Engineer: The target is a carbohydrate kinase PfkB domain-containing protein from the Terrabacteria group, possibly just one domain of it, with this sequence: MIISITMNPSVDISYPMEEFTLDTVNRVKNVTKTAGGKGLNVARVLHQTKAEVLASGMIGGHLGEFIETELEKEGIQHHFFAINGQSRNCIAILHEKKQTEILEQGPVITEEEAEHFLKFFEQLIEQADLLTFSGSLPAGLSDDYYAKLIHLCNKKNKDVILDCSGKALQEVLSKKISLC

The starting design is a 66-residue minibinder: MIVEEYRATLPNGAVIVFREYEKGRRILRFDEGAGFTAEKTARLALIRKDTTNEELFDAAVELAQQ

Predicted structure:
């Protein structure tokens, strides 16, 4: 089984309109909302190829419930860690052949949630032979948090594909991961 | 203990790193700015068992340039 991890998933909202005007009311008729995040898109592609995949990460609140409901409608297996914060919206305004985006930061993860997720994750990965990690970490997690997750994968002899950037990537590349 | 590593920095600034640890674990890492699509990540996931370490790394580098 492949587990696809999304640590800061979203409700992606598309606002198609002919014109977008600043400093006034804009009205839109045909709104689309989907479960979003790079790792969820990886899970969708794997699911479409009939690979055995499970979507996981952190979600919270009513937007988190929407994300799970959308994955259920798509027939995608999922098992997320519930956080107290609300999962985020990400807005794309499609206008005049342009795309203007508004990306919410998302929930701030508490230290307790970060610690409890490590225990959840260690159990979760037993069923996998590969984990994929895609996208940015939510606020409140340390820059080495992907390195901590990958350390648990190495302890359990699991393969990893990591798609990230910045300090999170540099922390993973700088760590020596040893197993006894 | 890293027993094998391949690394590339592409003209677009993407950094591709493959590592194998002593017990045959594979870790592939990409720069998010390299623009890996979900399709490219899924393809690497699907071929991983049927490729050598070098073949998988070369596939990742090729996909990053598309």

Where do they meet?

Analyst: The binder's third strand pairs with a target strand through backbone hydrogen bonds to V160 and L162. The binder's first helix lies against the target's N41, V42, V45, L46 and T49, with salt bridges to D129 near its end. The binder's second strand reaches the target's L173 and I177. Every structure and outcome here is computed, and none is measured. Each variant is compared with the parent, the best design so far.

Engineer: The binder's A42, in that helix, rests against the target's V45 and L46. Does A42P disrupt association?

Analyst: Yes, predicted association is severely disrupted. The variant has no reliable bound arrangement, so its contacts can't be read. Proline lacks the amide hydrogen a helix needs, and probably distorts this one where it meets the target.

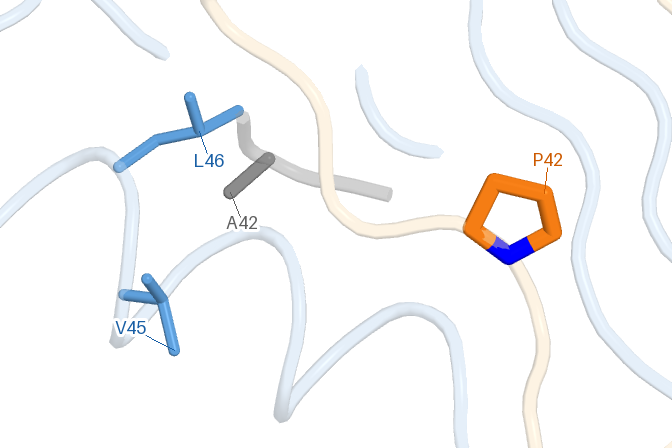
A42P laid onto the parent's pose near the target's V45 and L46, with the old side chain gray, the new one orange and target residues blue. In every panel, a dashed line is a polar contact in that particular model; the text goes by what most predictions agree on, which may be fewer bonds.

Engineer: The binder's L44, in the same helix, only grazes the target's I161. Does L44I leave binding unchanged?

Analyst: Yes, predicted binding is about the same. Isoleucine makes fuller contact with I161, but exchanging aliphatic side chains of equal size apparently matters little here. The parent keeps leucine.

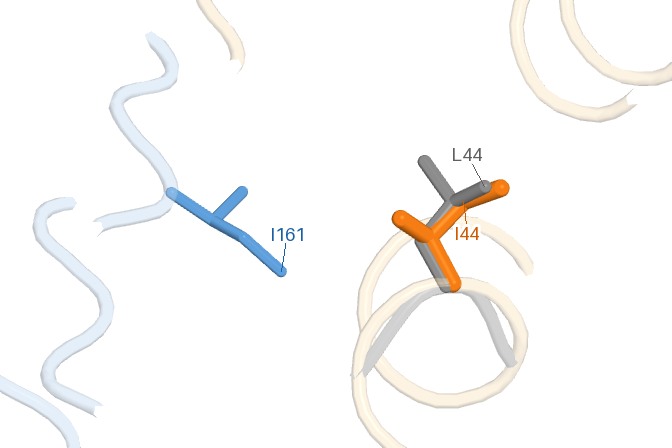
L44I beside the target's I161.

Engineer: Comment on whether L44F, replacing that same lightly touching leucine, favours or disfavours binding.

Analyst: It disfavours binding in the prediction. Phenylalanine contacts I161, and the backbone of the binder's F36 gains a hydrogen bond to the target's K38. However, the binder's R48 and K49 lose their salt bridges to D129, and its R19 no longer rests against L173. The ring may be too bulky, shifting the helix in a way isoleucine does not.

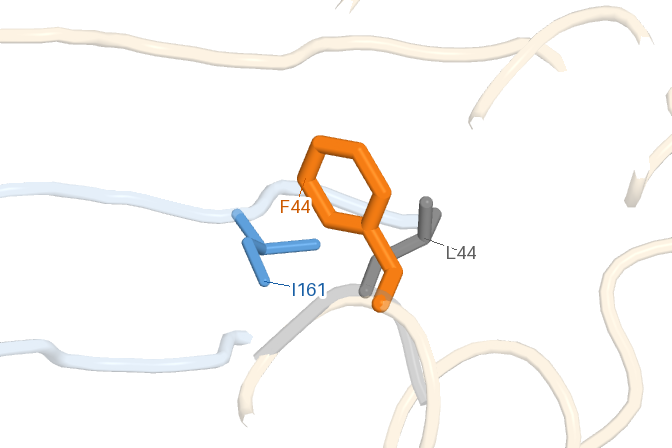
L44F beside the target's I161.

Engineer: The binder's R25, in the third strand, touches the target's N154 and N157 and hydrogen-bonds to the N154 backbone. Is binding worse or better with R25T?

Analyst: Better, as modelled, so R25T joins the parent. Threonine hydrogen-bonds to both asparagines and stays against N154. The binder's D31 and R48 gain contacts with the target's L169 and I2, respectively, while R19 lets go of L173. Threonine suits strands, and its short polar side chain probably fits these neighbours better than a long, flexible arginine.

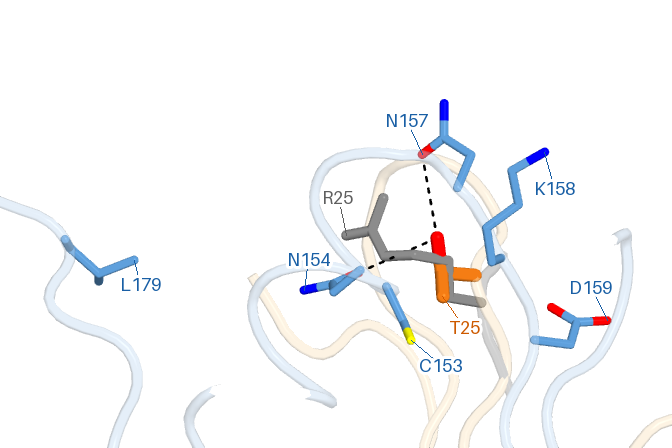
R25T among target residues including N154, N157, K158 and D159.

Engineer: The binder's loop residue K23 just brushes the target's N157. With K23M, does the binder become less sticky toward the target?

Analyst: Yes, it is predicted to be less sticky. Methionine reaches the target's L179, and the backbone of the binder's T25 bonds to N157, while R48 loses I2. These contacts don't clearly explain the decline.

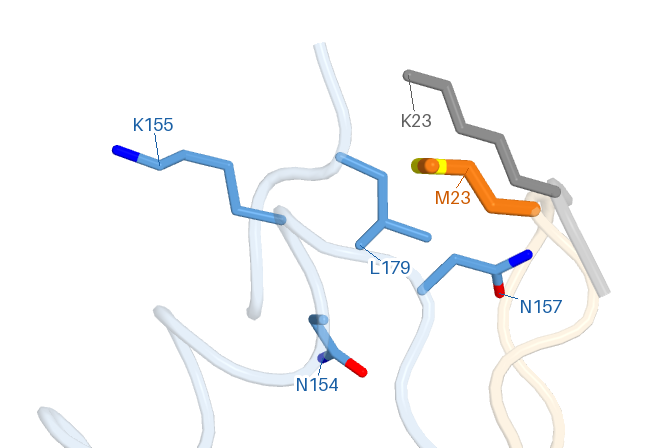
K23M near the target's N154, K155, N157 and L179.

Engineer: The binder's E32, in the loop after the third strand, pairs its backbone with the target's C164, and both touches and hydrogen-bonds to S165. Does E32Q disrupt association?

Analyst: Yes, computed association is weakened. Glutamine keeps the backbone pairing and lies against C164 and S165, but the hydrogen bond to S165 goes. The binder's R19 regains L173 and its T41 meets the target's T132, without making up the difference. A charged carboxylate is probably a better acceptor for the serine than a neutral amide.

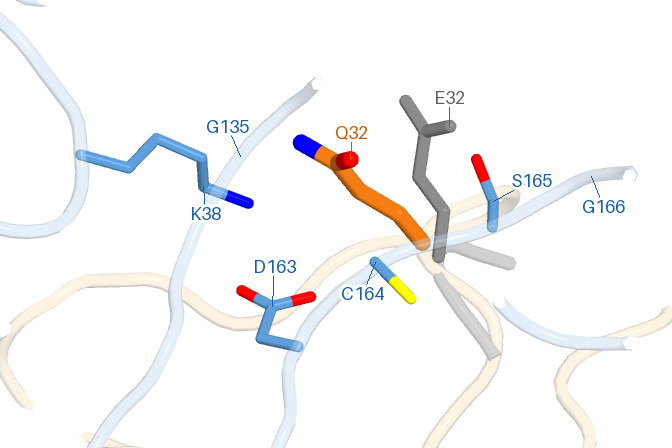
E32Q near target residues including K38, D163, C164 and S165.

Engineer: The binder's helical R48 touches the target's I2 and L130 and forms a salt bridge with D129. Does R48P leave binding unchanged?

Analyst: No, predicted binding goes down. Proline has no lasting contact with the target, although the binder's R19 returns to L173. The cause could be lost contacts, a disturbed helix end, or both.

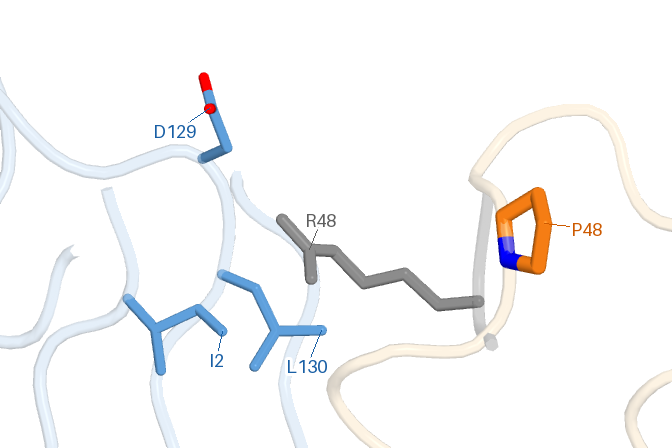
R48P near the target's I2, D129 and L130.

Engineer: The binder's A38 sits in the helix against the target's N41 and V42. Does A38R favour or disfavour binding?

Analyst: It strongly disfavours predicted binding. Arginine still meets N41 and V42 and also reaches V45. I infer that a long, charged side chain crowds a partly nonpolar spot where the helices approach closely.

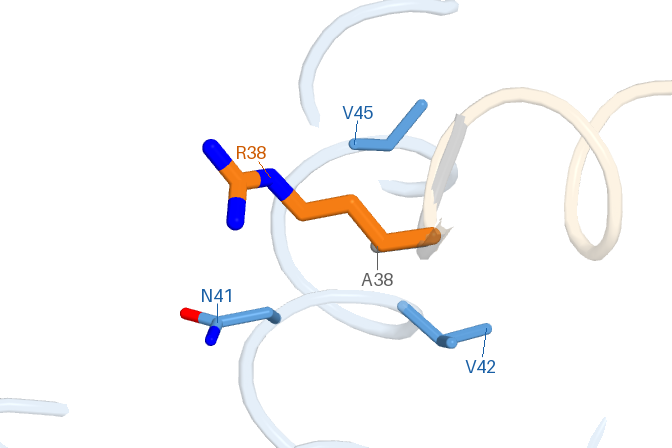
A38R beside the target's N41, V42 and V45.

Engineer: The binder's L28 makes backbone hydrogen bonds with the target's V160 and L162. Is binding worse or better with L28I?

Analyst: Worse, by the prediction, though those bonds persist. The binder's R48 loses I2, and its R19 gains a bond to the L173 backbone. The contacts offer no clear cause, but branching nearer the backbone may fit less well.

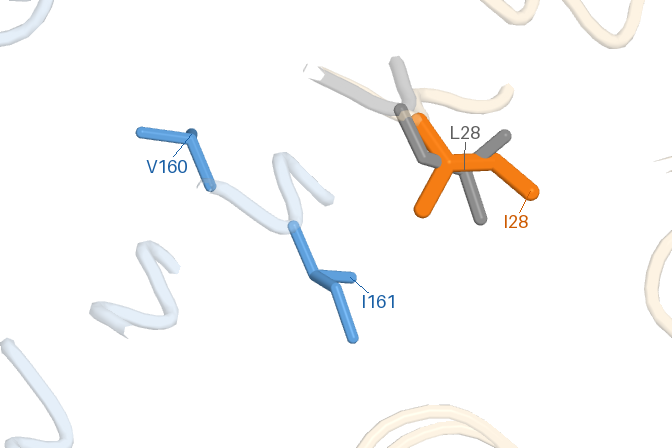
L28I beside the target's V160 and I161.

Engineer: In the current parent, the binder's Y21, on the second strand, leans against the target's N154. Does Y21S make the binder less sticky?

Analyst: No, it is expected to be about equally sticky. Serine hydrogen-bonds to N154, while the binder's R26 loses a salt bridge to D159. The ring seems dispensable, or the changes may offset each other. The parent keeps tyrosine.

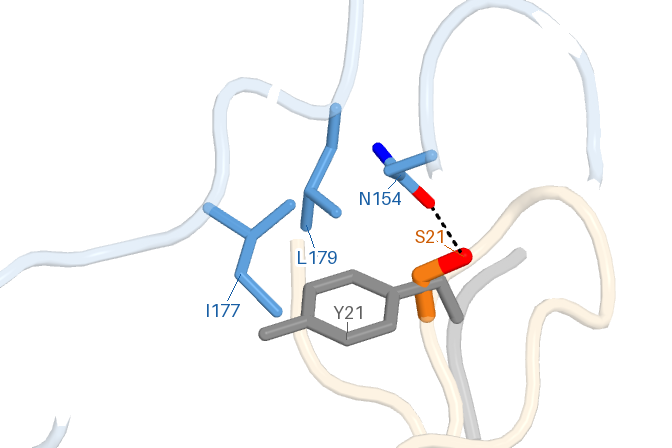
Y21S near the target's N154, I177 and L179.

Engineer: Back to the binder's E32, with its bonds to the target's C164 and S165. Does E32K disrupt association?

Analyst: Yes, modelled association is disrupted. Lysine holds no persistent contact with the target. The binder's R29 also loses L162 and V172, and its F30 loses I161, while its R19 regains L173 and its F36 backbone bonds to D163. Both replacements at position 32 remove the negative charge and the bond to S165, which suggests the carboxylate helps secure this end of the strand.

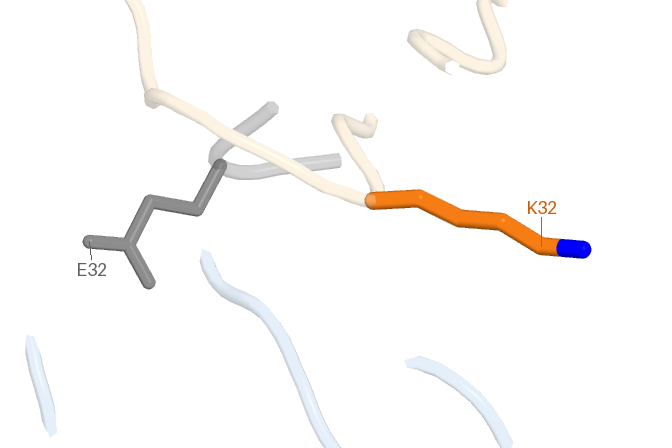
E32K with the parent laid onto the variant's pose, where no target residue is close enough to be drawn.

Engineer: Take the binder's A38 again, against the target's N41 and V42. Does A38G leave binding unchanged?

Analyst: No, computed binding goes down, though less than with arginine. Glycine only skims N41, V42 and V45, while the binder's R19 gains a bond to the L173 backbone. Alanine's methyl probably fills a small space that glycine leaves empty and arginine overfills. Glycine also makes helices less stable.

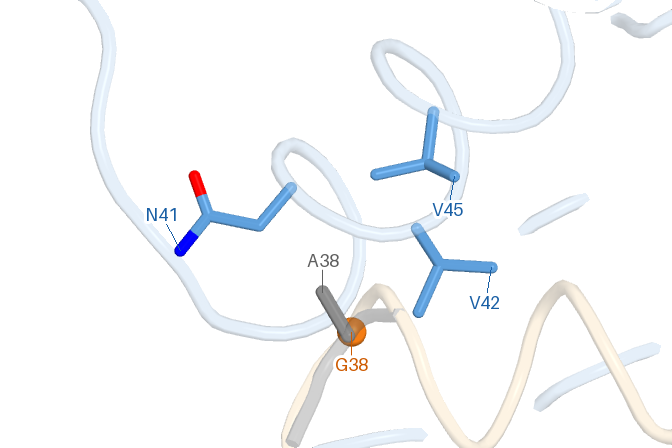
A38G beside the target's N41, V42 and V45.

Engineer: The binder's F30, in the third strand, touches the target's I161 and D163 and pairs its backbone with L162. Does F30L favour or disfavour binding?

Analyst: It favours predicted binding, and F30L joins R25T in the parent. Leucine keeps those contacts and extends the backbone pairing to C164. The binder's R19 bonds to the L173 backbone, while its R26 loses the salt bridge to D159. The smaller side chain probably lets the strands close together further along.

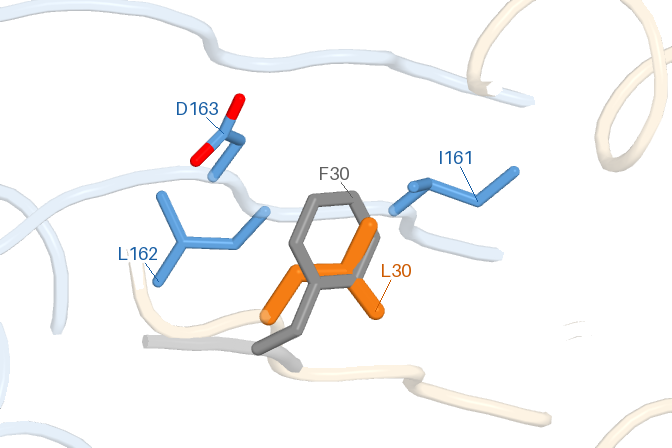
F30L beside the target's I161, L162 and D163.

Engineer: The binder's I27, also in that strand, nestles against the target's I150 and V160. Is binding worse or better with I27D?

Analyst: Much worse, in the prediction. Aspartate touches V160 but not I150. The binder's T25 shifts from N154 toward N157 and K158, and its L30 trades I161 for L162. Placing a charge against a hydrophobic patch is probably costly and unsettles the neighbouring residues.

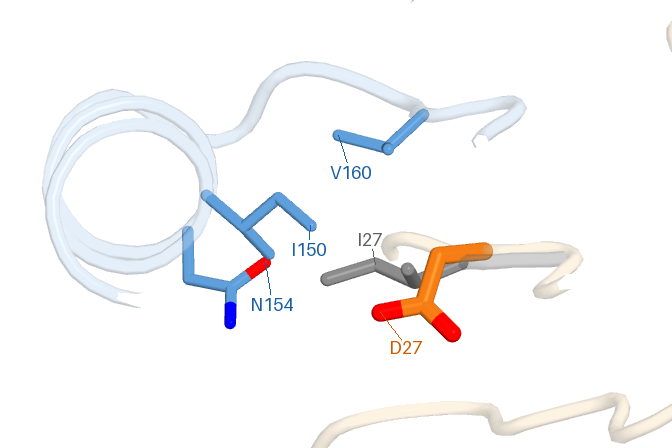
I27D near the target's I150, N154 and V160.

Engineer: The binder's L30 now touches the target's I161 and D163 and pairs with L162 and C164. Does L30Y make the binder less sticky?

Analyst: Yes, it is predicted to be far less sticky. Tyrosine still touches I161 and D163, but the pairing with C164 disappears. The binder's E32 no longer rests against S165, nor its K23 against N157. Phenylalanine also lacked that C164 bond, so an aromatic ring here probably props the strands apart.

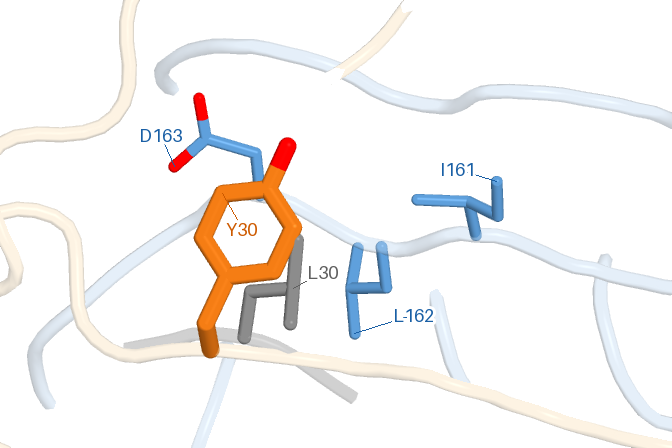
L30Y beside the target's I161, L162 and D163.

Engineer: The binder's K49, just past the helix, forms a salt bridge with the target's D129. Does K49D disrupt association?

Analyst: No, predicted association is essentially unaffected, and the parent keeps lysine. Aspartate makes no stable contact, and the binder's R48 loses its bridge to D129 too. These bridges apparently contribute little, so the R48P decline more likely reflects lost packing or helix distortion.

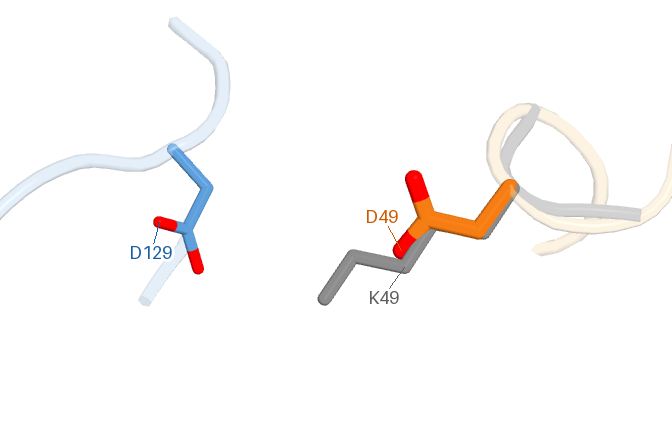
K49D near the target's D129.

Engineer: Consider the binder's I27 again, against the target's I150 and V160. Does I27Y leave binding unchanged?

Analyst: No, expected binding goes down, though less than with aspartate. Tyrosine keeps both contacts and adds L162 and L169. However, the binder's V17 and R19 lose contacts with L173, and its T25 loses the hydrogen bond to N154. The ring probably covers the patch at the cost of displacing its neighbours.

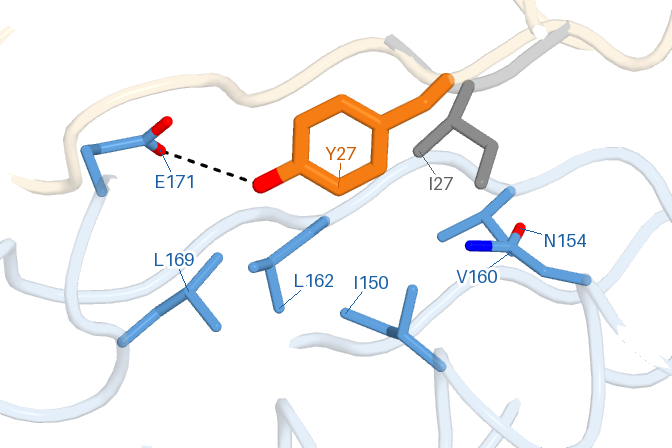
I27Y among target residues including I150, V160, L162 and L169.

Engineer: Which design comes out best overall?

Analyst: R25T/F30L, which has a confidently modelled interface and is predicted to bind far better than the start: MIVEEYRATLPNGAVIVFREYEKGTRILRLDEGAGFTAEKTARLALIRKDTTNEELFDAAVELAQQ

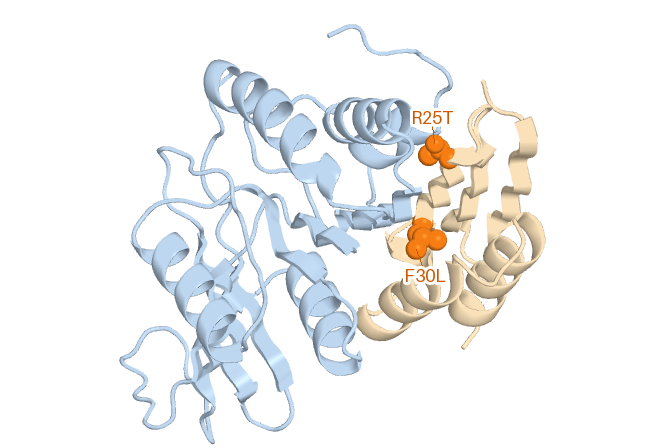
The whole final complex, with the target pale blue, the binder pale orange and the side chains changed by R25T/F30L as orange spheres.

Engineer: What does this target want from a binder?

Analyst: The predictions favour a strand paired with the target's backbone from V160 through C164. Along it, they prefer threonine at binder position 25 beside the target's N154, isoleucine at 27 against I150 and V160, and leucine at both 28 and 30. Just beyond, they favour glutamate at 32 for S165.

On the binder's helix, they favour alanines at 38 and 42 facing the target's N41, V42, V45 and L46, leucine or isoleucine at 44, and arginine over proline at 48. Lysine beats methionine at binder position 23, while 21 and 49 tolerate the changes tried.

They disfavour helix prolines, arginine or glycine at 38, aspartate at 27, and aromatic rings at 27, 30 and 44. A close fit that preserves the strand pairing appears to matter more than touching additional target residues.